An arginine stands out among the leucines and valines of a helix in the target, the C-terminal domain of the CinA-like protein YdeJ from Enterobacteriaceae. All structures and effects on binding described here are computed, and none is measured in a laboratory.

Target sequence: MRSRRYALILRCGYVTFTDEAKAKILRVQRHSLAKHTAVSEAVVTEMAQGAKDQAAVDISIAISGYGGPEGGEDGTPAGTVWFAWNINNTTFTSRQHFNGDCQEVLEKCVRFALAELLFLLTKKA

Starting minibinder sequence: QNWKLRLRYSDGSEVEFEAEEDEDGDKRLNIFIRAKSLDGARRLLDLAARVIVLNGAKEATIEFEIDGRTFTVELPIAIQ

The predicted pose of the binder on its target:
């Protein structure tokens, strides 16, 4: 039995998963991207499921958000980040807003994602 | 550029970072955490988050152990 792992690290000013990559690599529905935008509960849920399926792991965390200086074309503010934790095929989601520049938002969101993972693993088990 | 760092704490908790860079300059970070307490696990995962961001890794895999159970986590991030 072989497993593959994917990890995505965003750098300020870069998107490592374009909408095309989300659709092709993580199997995010193109309908969801068109209807809900990439920074949405629907898209981040699909990202987590896709990452779990592709890496054949029990746990995945998907993060999709705006680091700034600009937010979404739909008016969503910069600093808005959606999260999905997929733990043994149960998905938890959250929307957060972080102040700061793109680097600060990136650091805060990764810290939040891992802190919340630990909470979910210890309080929900 | 490749590097490895291991930190050991007074409570016996440990974290190891293994950073790799391929021929295209793409960085990968493998992180191994052995925590002796829930508070230790929280602190080491927080440190891991900071190192992932500062390293600029394209990929990170985190394996961590709590109470003899090991978890492997995949972390796709899309910040625009």
């Amino acid at each position: 039995m072989r497993s593959r792992r994917y990890a995505l690290i965003l750098r300020c000013g870069y998107v490592t998963f374009t909408d095309e990559a989300k659709a092709k690599i993580l199997r995010v529905q193109r309908h969801s991207l068109a209807k809900h935008t990439a920074v949405s509960e629907a898209v981040v849920t699909e990202m987590a499921q896709g990452a779990k399926d592709q890496a054949a792991v029990d746990i995945s965390i998907a993060i999709s958000g705006y680091g700034g200086p600009e937010g979404g074309e739909d008016g969503t503010p910069a600093g808005t980040v959606w999260f999905a934790w997929n733990i043994n095929n149960t998905t938890f989601t959250s929307r957060q807003h972080f102040n700061g520049d793109c680097q600060e938002v990136l650091e805060k969101c990764v810290r939040f994602a891992l802190a919340e993972l630990l909470f979910l693993l210890t309080k929900k088990a | 550029q490749n590097w490895k760092l291991r930190l050991r704490y007074s409570d016996g908790s440990e974290v190891e970072f293994e950073a790799e860079e391929d021929e295209d300059g793409d960085k990968r970070l493998n992180i191994f955490i052995r925590a002796k307490s829930l508070d230790g696990a929280r602190r080491l995962l927080d440190l891991a988050a900071r190192v992932i961001v500062l390293n600029g890794a394209k990929e990170a895999t985190i394996e961590f152990e709590i109470d003899g159970r090991t978890f492997t986590v995949e972390l796709p991030i899309a910040i625009q």

That arginine, Arg111, forms a salt bridge with Asp46 of the binder's helix. The binder's fourth strand touches the same target helix, while its fifth and last strand makes backbone hydrogen bonds along target residues Ile59 to Gly68.

## Trial 1: Glu59Trp

What does Glu59Trp do in the binder's fourth strand? It makes the design far more likely to bind, by the model, and is carried forward. Glutamate touches target Ala7, whereas tryptophan, in a shifted pose, lies against target Phe17, Leu26 and Ala51. This hydrophobic cluster probably suits a broad aromatic ring.

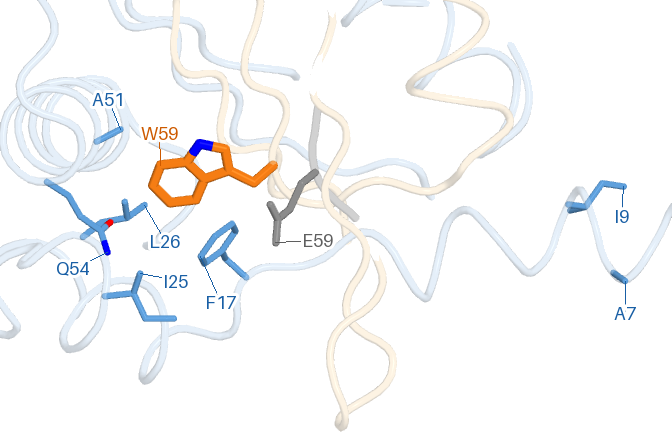
Glu59Trp, with the old side chain gray, the new one orange, and target residues including Phe17, Leu26 and Ala51 blue. Dashes in these pictures mark polar contacts in a single prediction; the description keeps to bonds found in a majority of the models.

## Trial 2: Glu74Trp

How does Glu74Trp fare in the last strand? It is predicted to be strongly deleterious. Tryptophan keeps glutamate's contacts with target Ala55 and Val57 and adds Ala51 and Ser60, but loses a backbone hydrogen bond to Ile59. Binder Trp59 also leaves target Leu26, suggesting that the bulk disturbs nearby packing.

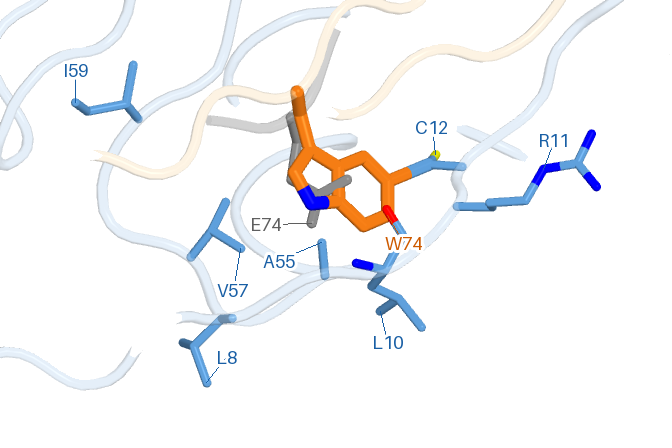
Glu74Trp with target Ala55, Val57 and Ile59.

## Trial 3: Val73Ile

What about Val73Ile, one position earlier? By the model, this design is less likely to bind than the running best. Isoleucine retains valine's contacts with target Ile59, Ile61 and Leu117, but not Ser60. Binder Phe64 loses target Leu117 and Leu121, perhaps nudged aside by the extra carbon.

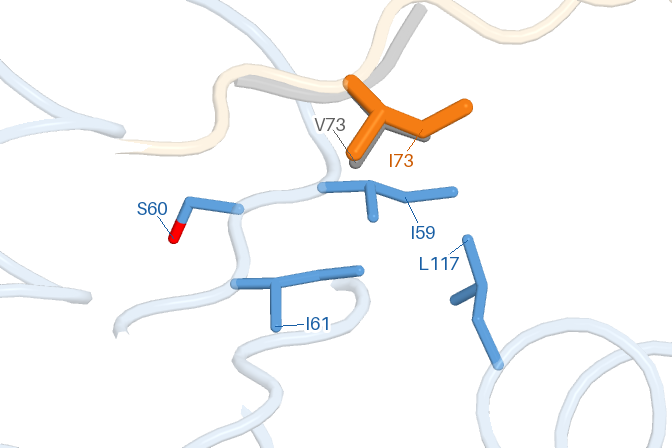
Val73Ile with target Ile59, Ser60, Ile61 and Leu117.

## Trial 4: Ile79Asn

What follows from Ile79Asn, near the binder's end? The substitution is predicted to be strongly deleterious. Isoleucine nestles among target Ile63, Gly65, Val81, Leu106 and Cys109, while asparagine finds no lasting contact and the pose shifts. A polar amide seems ill suited to this nonpolar pocket.

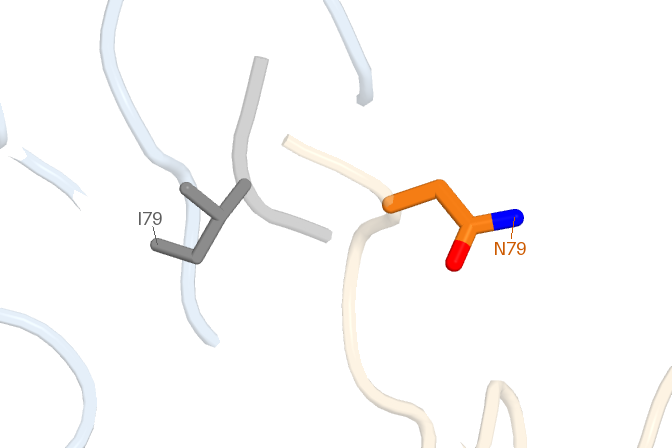
Ile79Asn, with the old binder laid onto the new pose and no target residue near enough to draw.

## Trial 5: Gln80Val

How does Gln80Val affect the terminal position? The design becomes less likely to bind, by the model. Both residues touch target Tyr66 and make backbone hydrogen bonds with Gly65 and Gly67, so the contacts do not explain the decline.

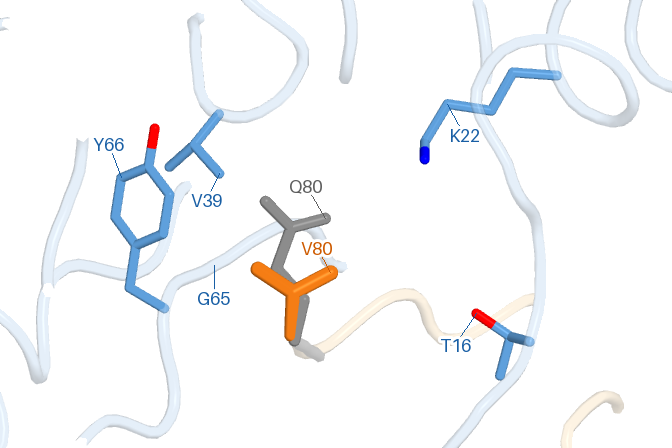
Gln80Val with target Lys22, Gly65 and Tyr66.

## Trial 6: Thr72Tyr

What does Thr72Tyr bring to the last strand? It is predicted to be deleterious. Tyrosine, like threonine, rests on target Val57, so the ring gains no partner. Binder Phe64 meanwhile loses target Leu117, which may contribute.

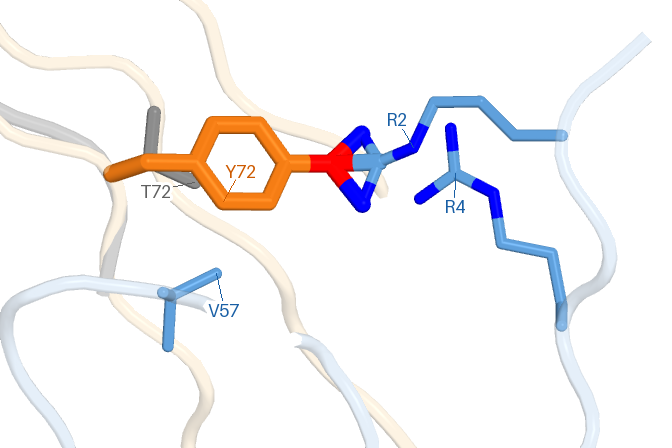
Thr72Tyr with target Arg2, Arg4 and Val57.

## Trial 7: Phe64Glu

What happens with Phe64Glu in the fourth strand? The design is far less likely to bind, by the model. Phenylalanine covers target Leu117 and Leu121, and glutamate holds on to neither. A carboxylate is probably a poor match for this oily stretch of helix.

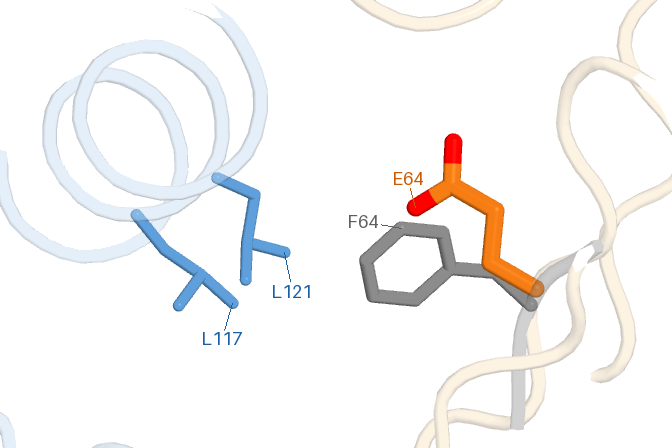
Phe64Glu with target Leu117 and Leu121.

## Trial 8: Asn55Leu

How does Asn55Leu fare in the binder's helix? It is predicted to be deleterious, although neither residue has a stable contact with the target. Binder Lys58 loses its hydrogen bond to the backbone of target Thr16, but the cause remains unclear.

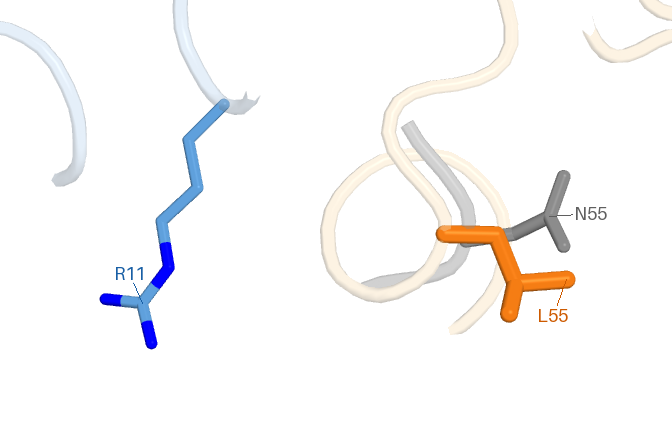
Asn55Leu with target Arg11.

## Trial 9: Leu54Glu

And Leu54Glu, next door in the helix? By the model, the design is less likely to bind. Neither side chain engages the target steadily. Binder Thr72 loses target Val57 and binder Lys58 loses its hydrogen bond, so the effect may be indirect.

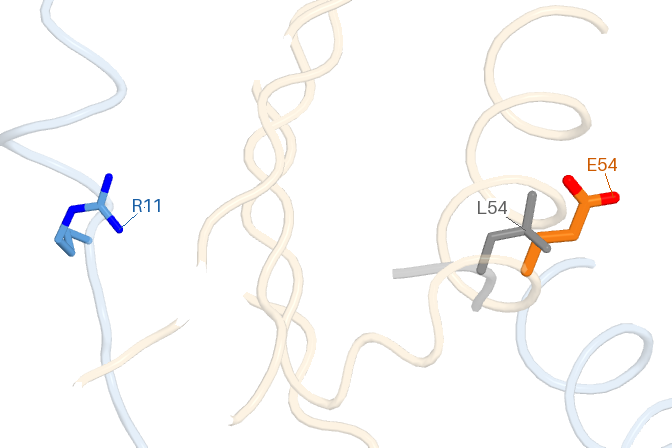
Leu54Glu with target Arg11.

## Trial 10: Phe64Val

What does Phe64Val do in the fourth strand? It is predicted to be strongly deleterious. The contacts with target Leu117 and Leu121 disappear and the pose shifts. Since valine loses them just as glutamate does, this position appears to need reach as well as hydrophobicity.

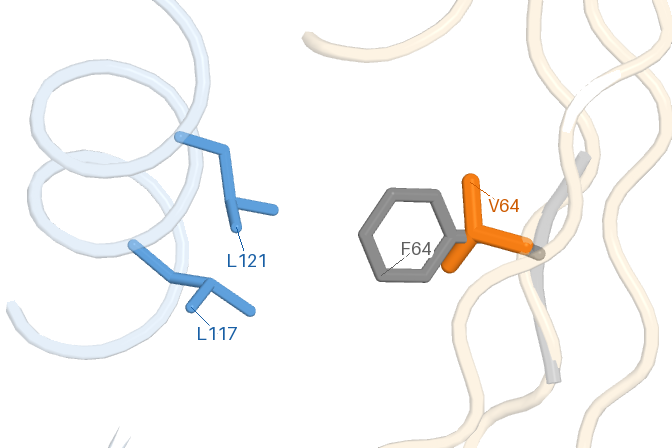
Phe64Val with target Leu117 and Leu121.

## Trial 11: Leu54Gln

How does the binder's helix take Leu54Gln? The design is less likely to bind, by the model. Glutamine, like leucine, has no steady target partner, while binder Lys58 and Pro76 lose target Thr16 and Leu26, respectively. With both polar replacements disfavored, leucine may support the binder's own structure.

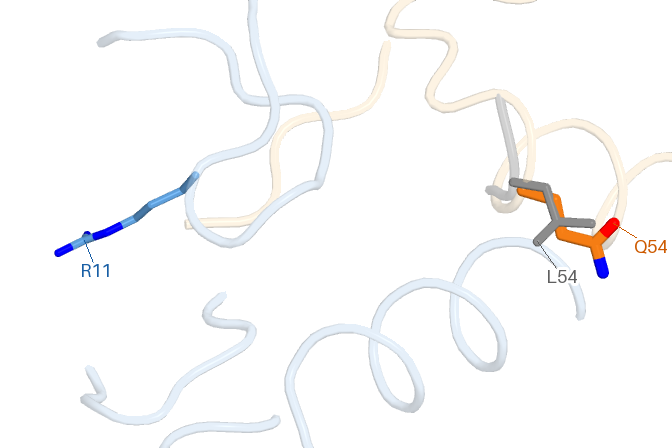
Leu54Gln with target Arg11.

## Trial 12: Ile79Trp

What comes of Ile79Trp in the last strand? It is predicted to be strongly deleterious. Tryptophan keeps most of isoleucine's partners and reaches target Tyr66, Gly67, Cys102 and Val105, but binder Gln80 loses its backbone hydrogen bond to target Gly67. The ring may overfill the pocket and strain the strand pairing.

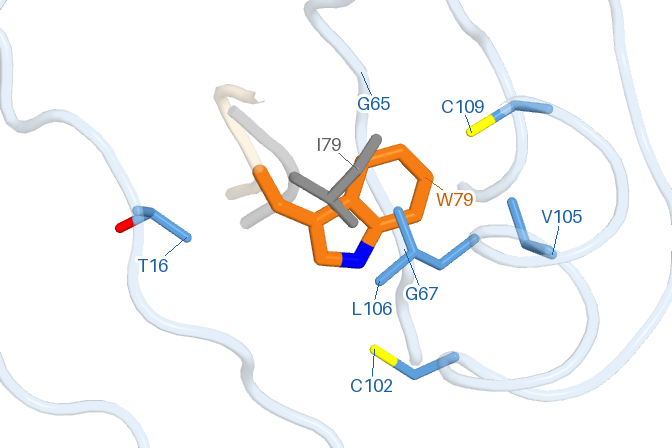
Ile79Trp with target Gly65, Cys102, Val105, Leu106 and Cys109.

## Trial 13: Glu74Pro

What about Glu74Pro in the same strand? The design is far more likely to bind, by the model, and becomes the running best. Proline adds target Ala51 and Ser60 to glutamate's Ala55 and Val57. Lacking an amide hydrogen, it gives up the backbone bond to target Ile59 but keeps the one to Ile61. Tryptophan has these same partners, so proline's advantage probably comes from being nonpolar and also compact.

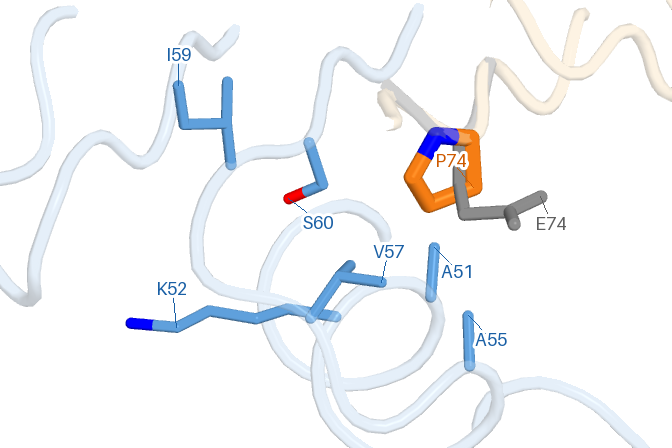
Glu74Pro with target Ala51, Ala55, Val57 and Ser60.

## Trial 14: Gln80His

How does Gln80His fare at the binder's tip? It is predicted to be deleterious. Histidine keeps the backbone pairing and gains a hydrogen bond to target Lys22, but loses Tyr66. Valine retains that tyrosine contact and is also disfavored, so the preference for glutamine stays unexplained.

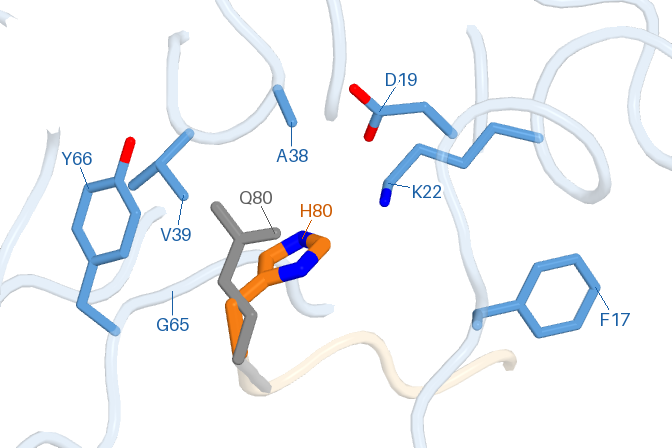
Gln80His with target Lys22, Gly65 and Tyr66.

## Trial 15: Pro76Val

What does Pro76Val do midway along the last strand? It is predicted to be beneficial and joins the running best. Valine keeps proline's contacts with target Phe17, Leu26, Ala51 and Ala62 and adds Met47. Its backbone, which can donate a hydrogen bond, now pairs with target Ile61 as well as Ile63. Both gains plausibly help.

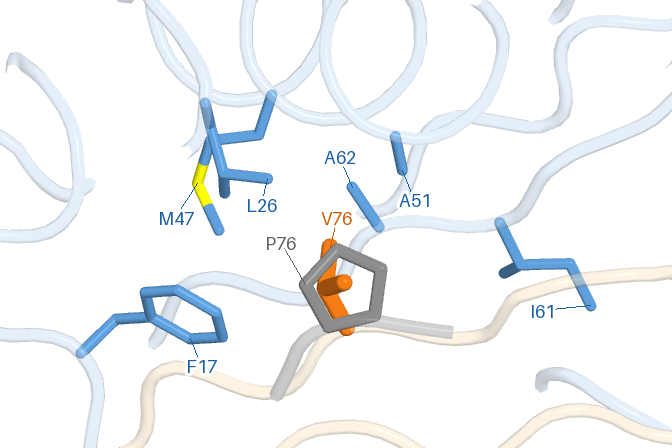
Pro76Val with target Phe17, Leu26, Met47 and Ile61.

## Trial 16: Arg69Ile

What follows from Arg69Ile, early in that strand? It is predicted to be neutral and is not kept. Arginine only grazes target Leu121 and isoleucine makes no lasting contact, so little seems to be at stake.

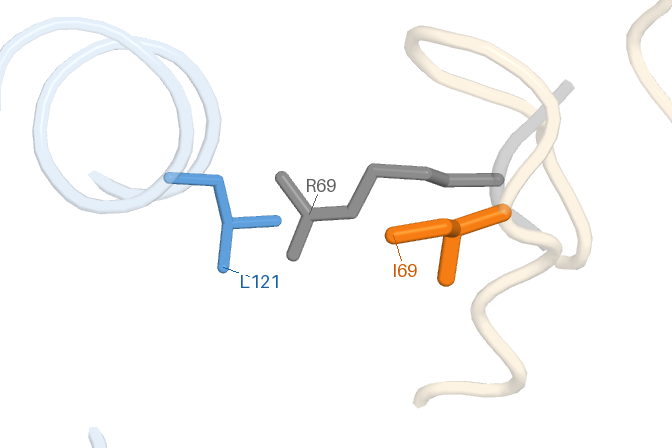
Arg69Ile with target Leu121.

## Trial 17: Leu75Tyr

How does the last strand take Leu75Tyr? By the model, the design is far less likely to bind. Both residues lie against target Ile61 and Ile63, but the pose shifts. The larger ring with its polar hydroxyl may fit poorly against these aliphatic side chains.

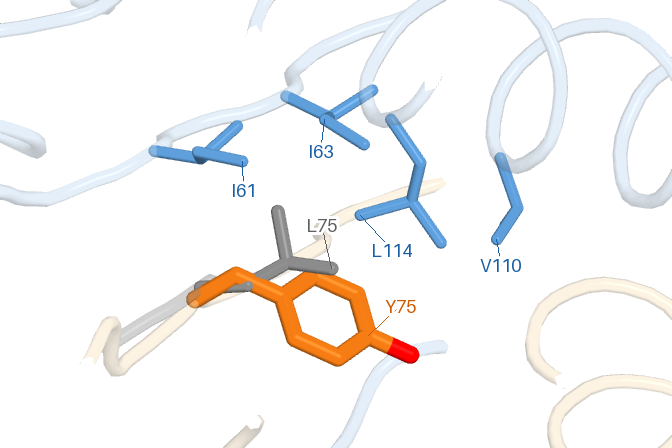
Leu75Tyr with target Ile61, Ile63, Val110 and Leu114.

## Trial 18: Lys58Leu

What does Lys58Leu do in the loop after the binder's helix? It is predicted to be neutral, and lysine stays. Either residue touches target Val15, Thr16 and Phe17, suggesting that the carbon chain matters more here than the charge.

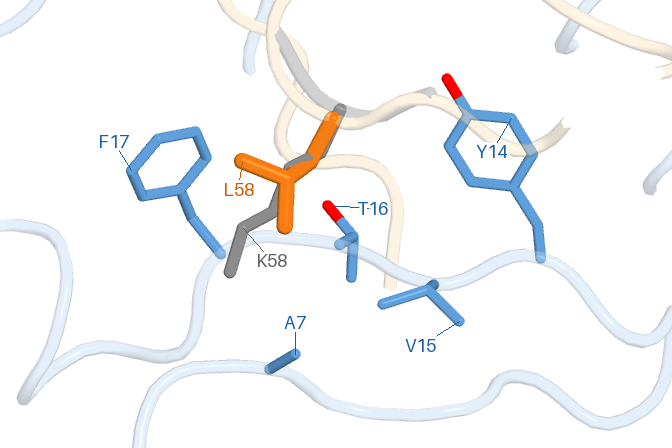
Lys58Leu with target Val15, Thr16 and Phe17.

## Trial 19: Pro74Ile

What comes of Pro74Ile in the last strand? The design is about as likely to bind as the running best, by the model, and proline stays. Isoleucine touches the same target residues, Ala51, Ala55, Val57 and Ser60, and restores the backbone bond to Ile59, though binder Phe64 loses target Leu117. Modest size and nonpolar character seem to count for more than proline's ring.

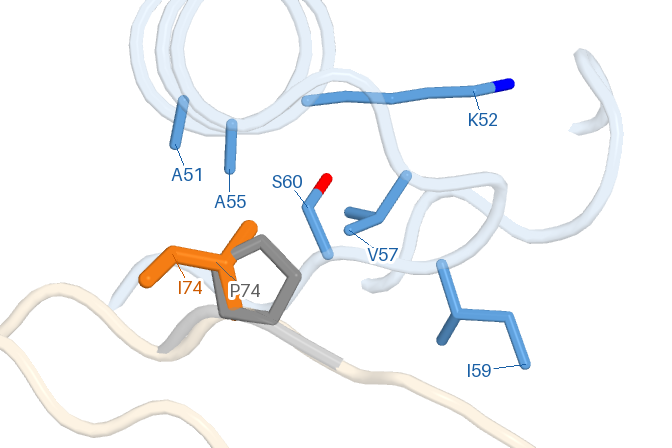
Pro74Ile with target Ala51, Ala55, Val57 and Ser60.

## The resulting design

Which design leads overall? The one combining Glu59Trp, Glu74Pro and Pro76Val is far more likely to bind than the starting design, by the model, and its interface is predicted with confidence.

Final sequence: QNWKLRLRYSDGSEVEFEAEEDEDGDKRLNIFIRAKSLDGARRLLDLAARVIVLNGAKWATIEFEIDGRTFTVPLVIAIQ

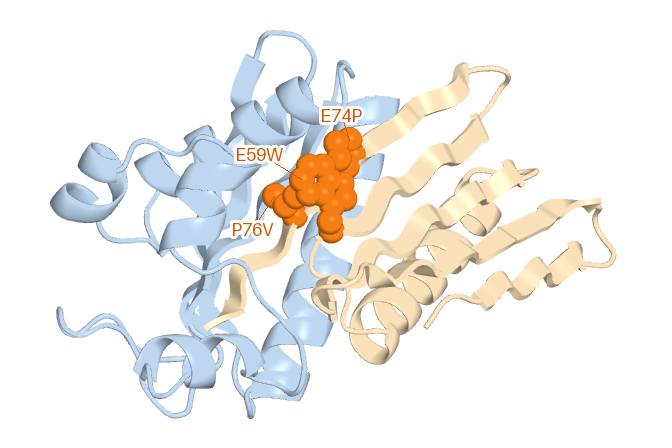
The whole final complex, with the target pale blue, the binder pale orange, and binder Trp59, Pro74 and Val76 as orange spheres.

What does this target want from a binder? The predictions favor a strand that pairs with the target backbone from Ile61 to Gly67 and carries closely fitted nonpolar side chains. On the binder, that means valine at 73, proline or isoleucine at 74, leucine at 75, valine at 76 and isoleucine at 79, followed by glutamine at 80. They also favor aromatic rings on the neighboring strand, with binder Trp59 against target Phe17 and Leu26, and binder Phe64 across target Leu117 and Leu121.

The binder's helix completes the modelled interface, covering target Val110 and Leu118 and forming salt bridges from Asp46 and Arg50 to target Arg111 and Glu107, although no trial substitutes those contact residues. The predictions disfavor larger side chains at binder positions 72, 73 and 75, tryptophan at 74 or 79, polar residues at 54 or 79, leucine at 55, and a short or charged residue at 64.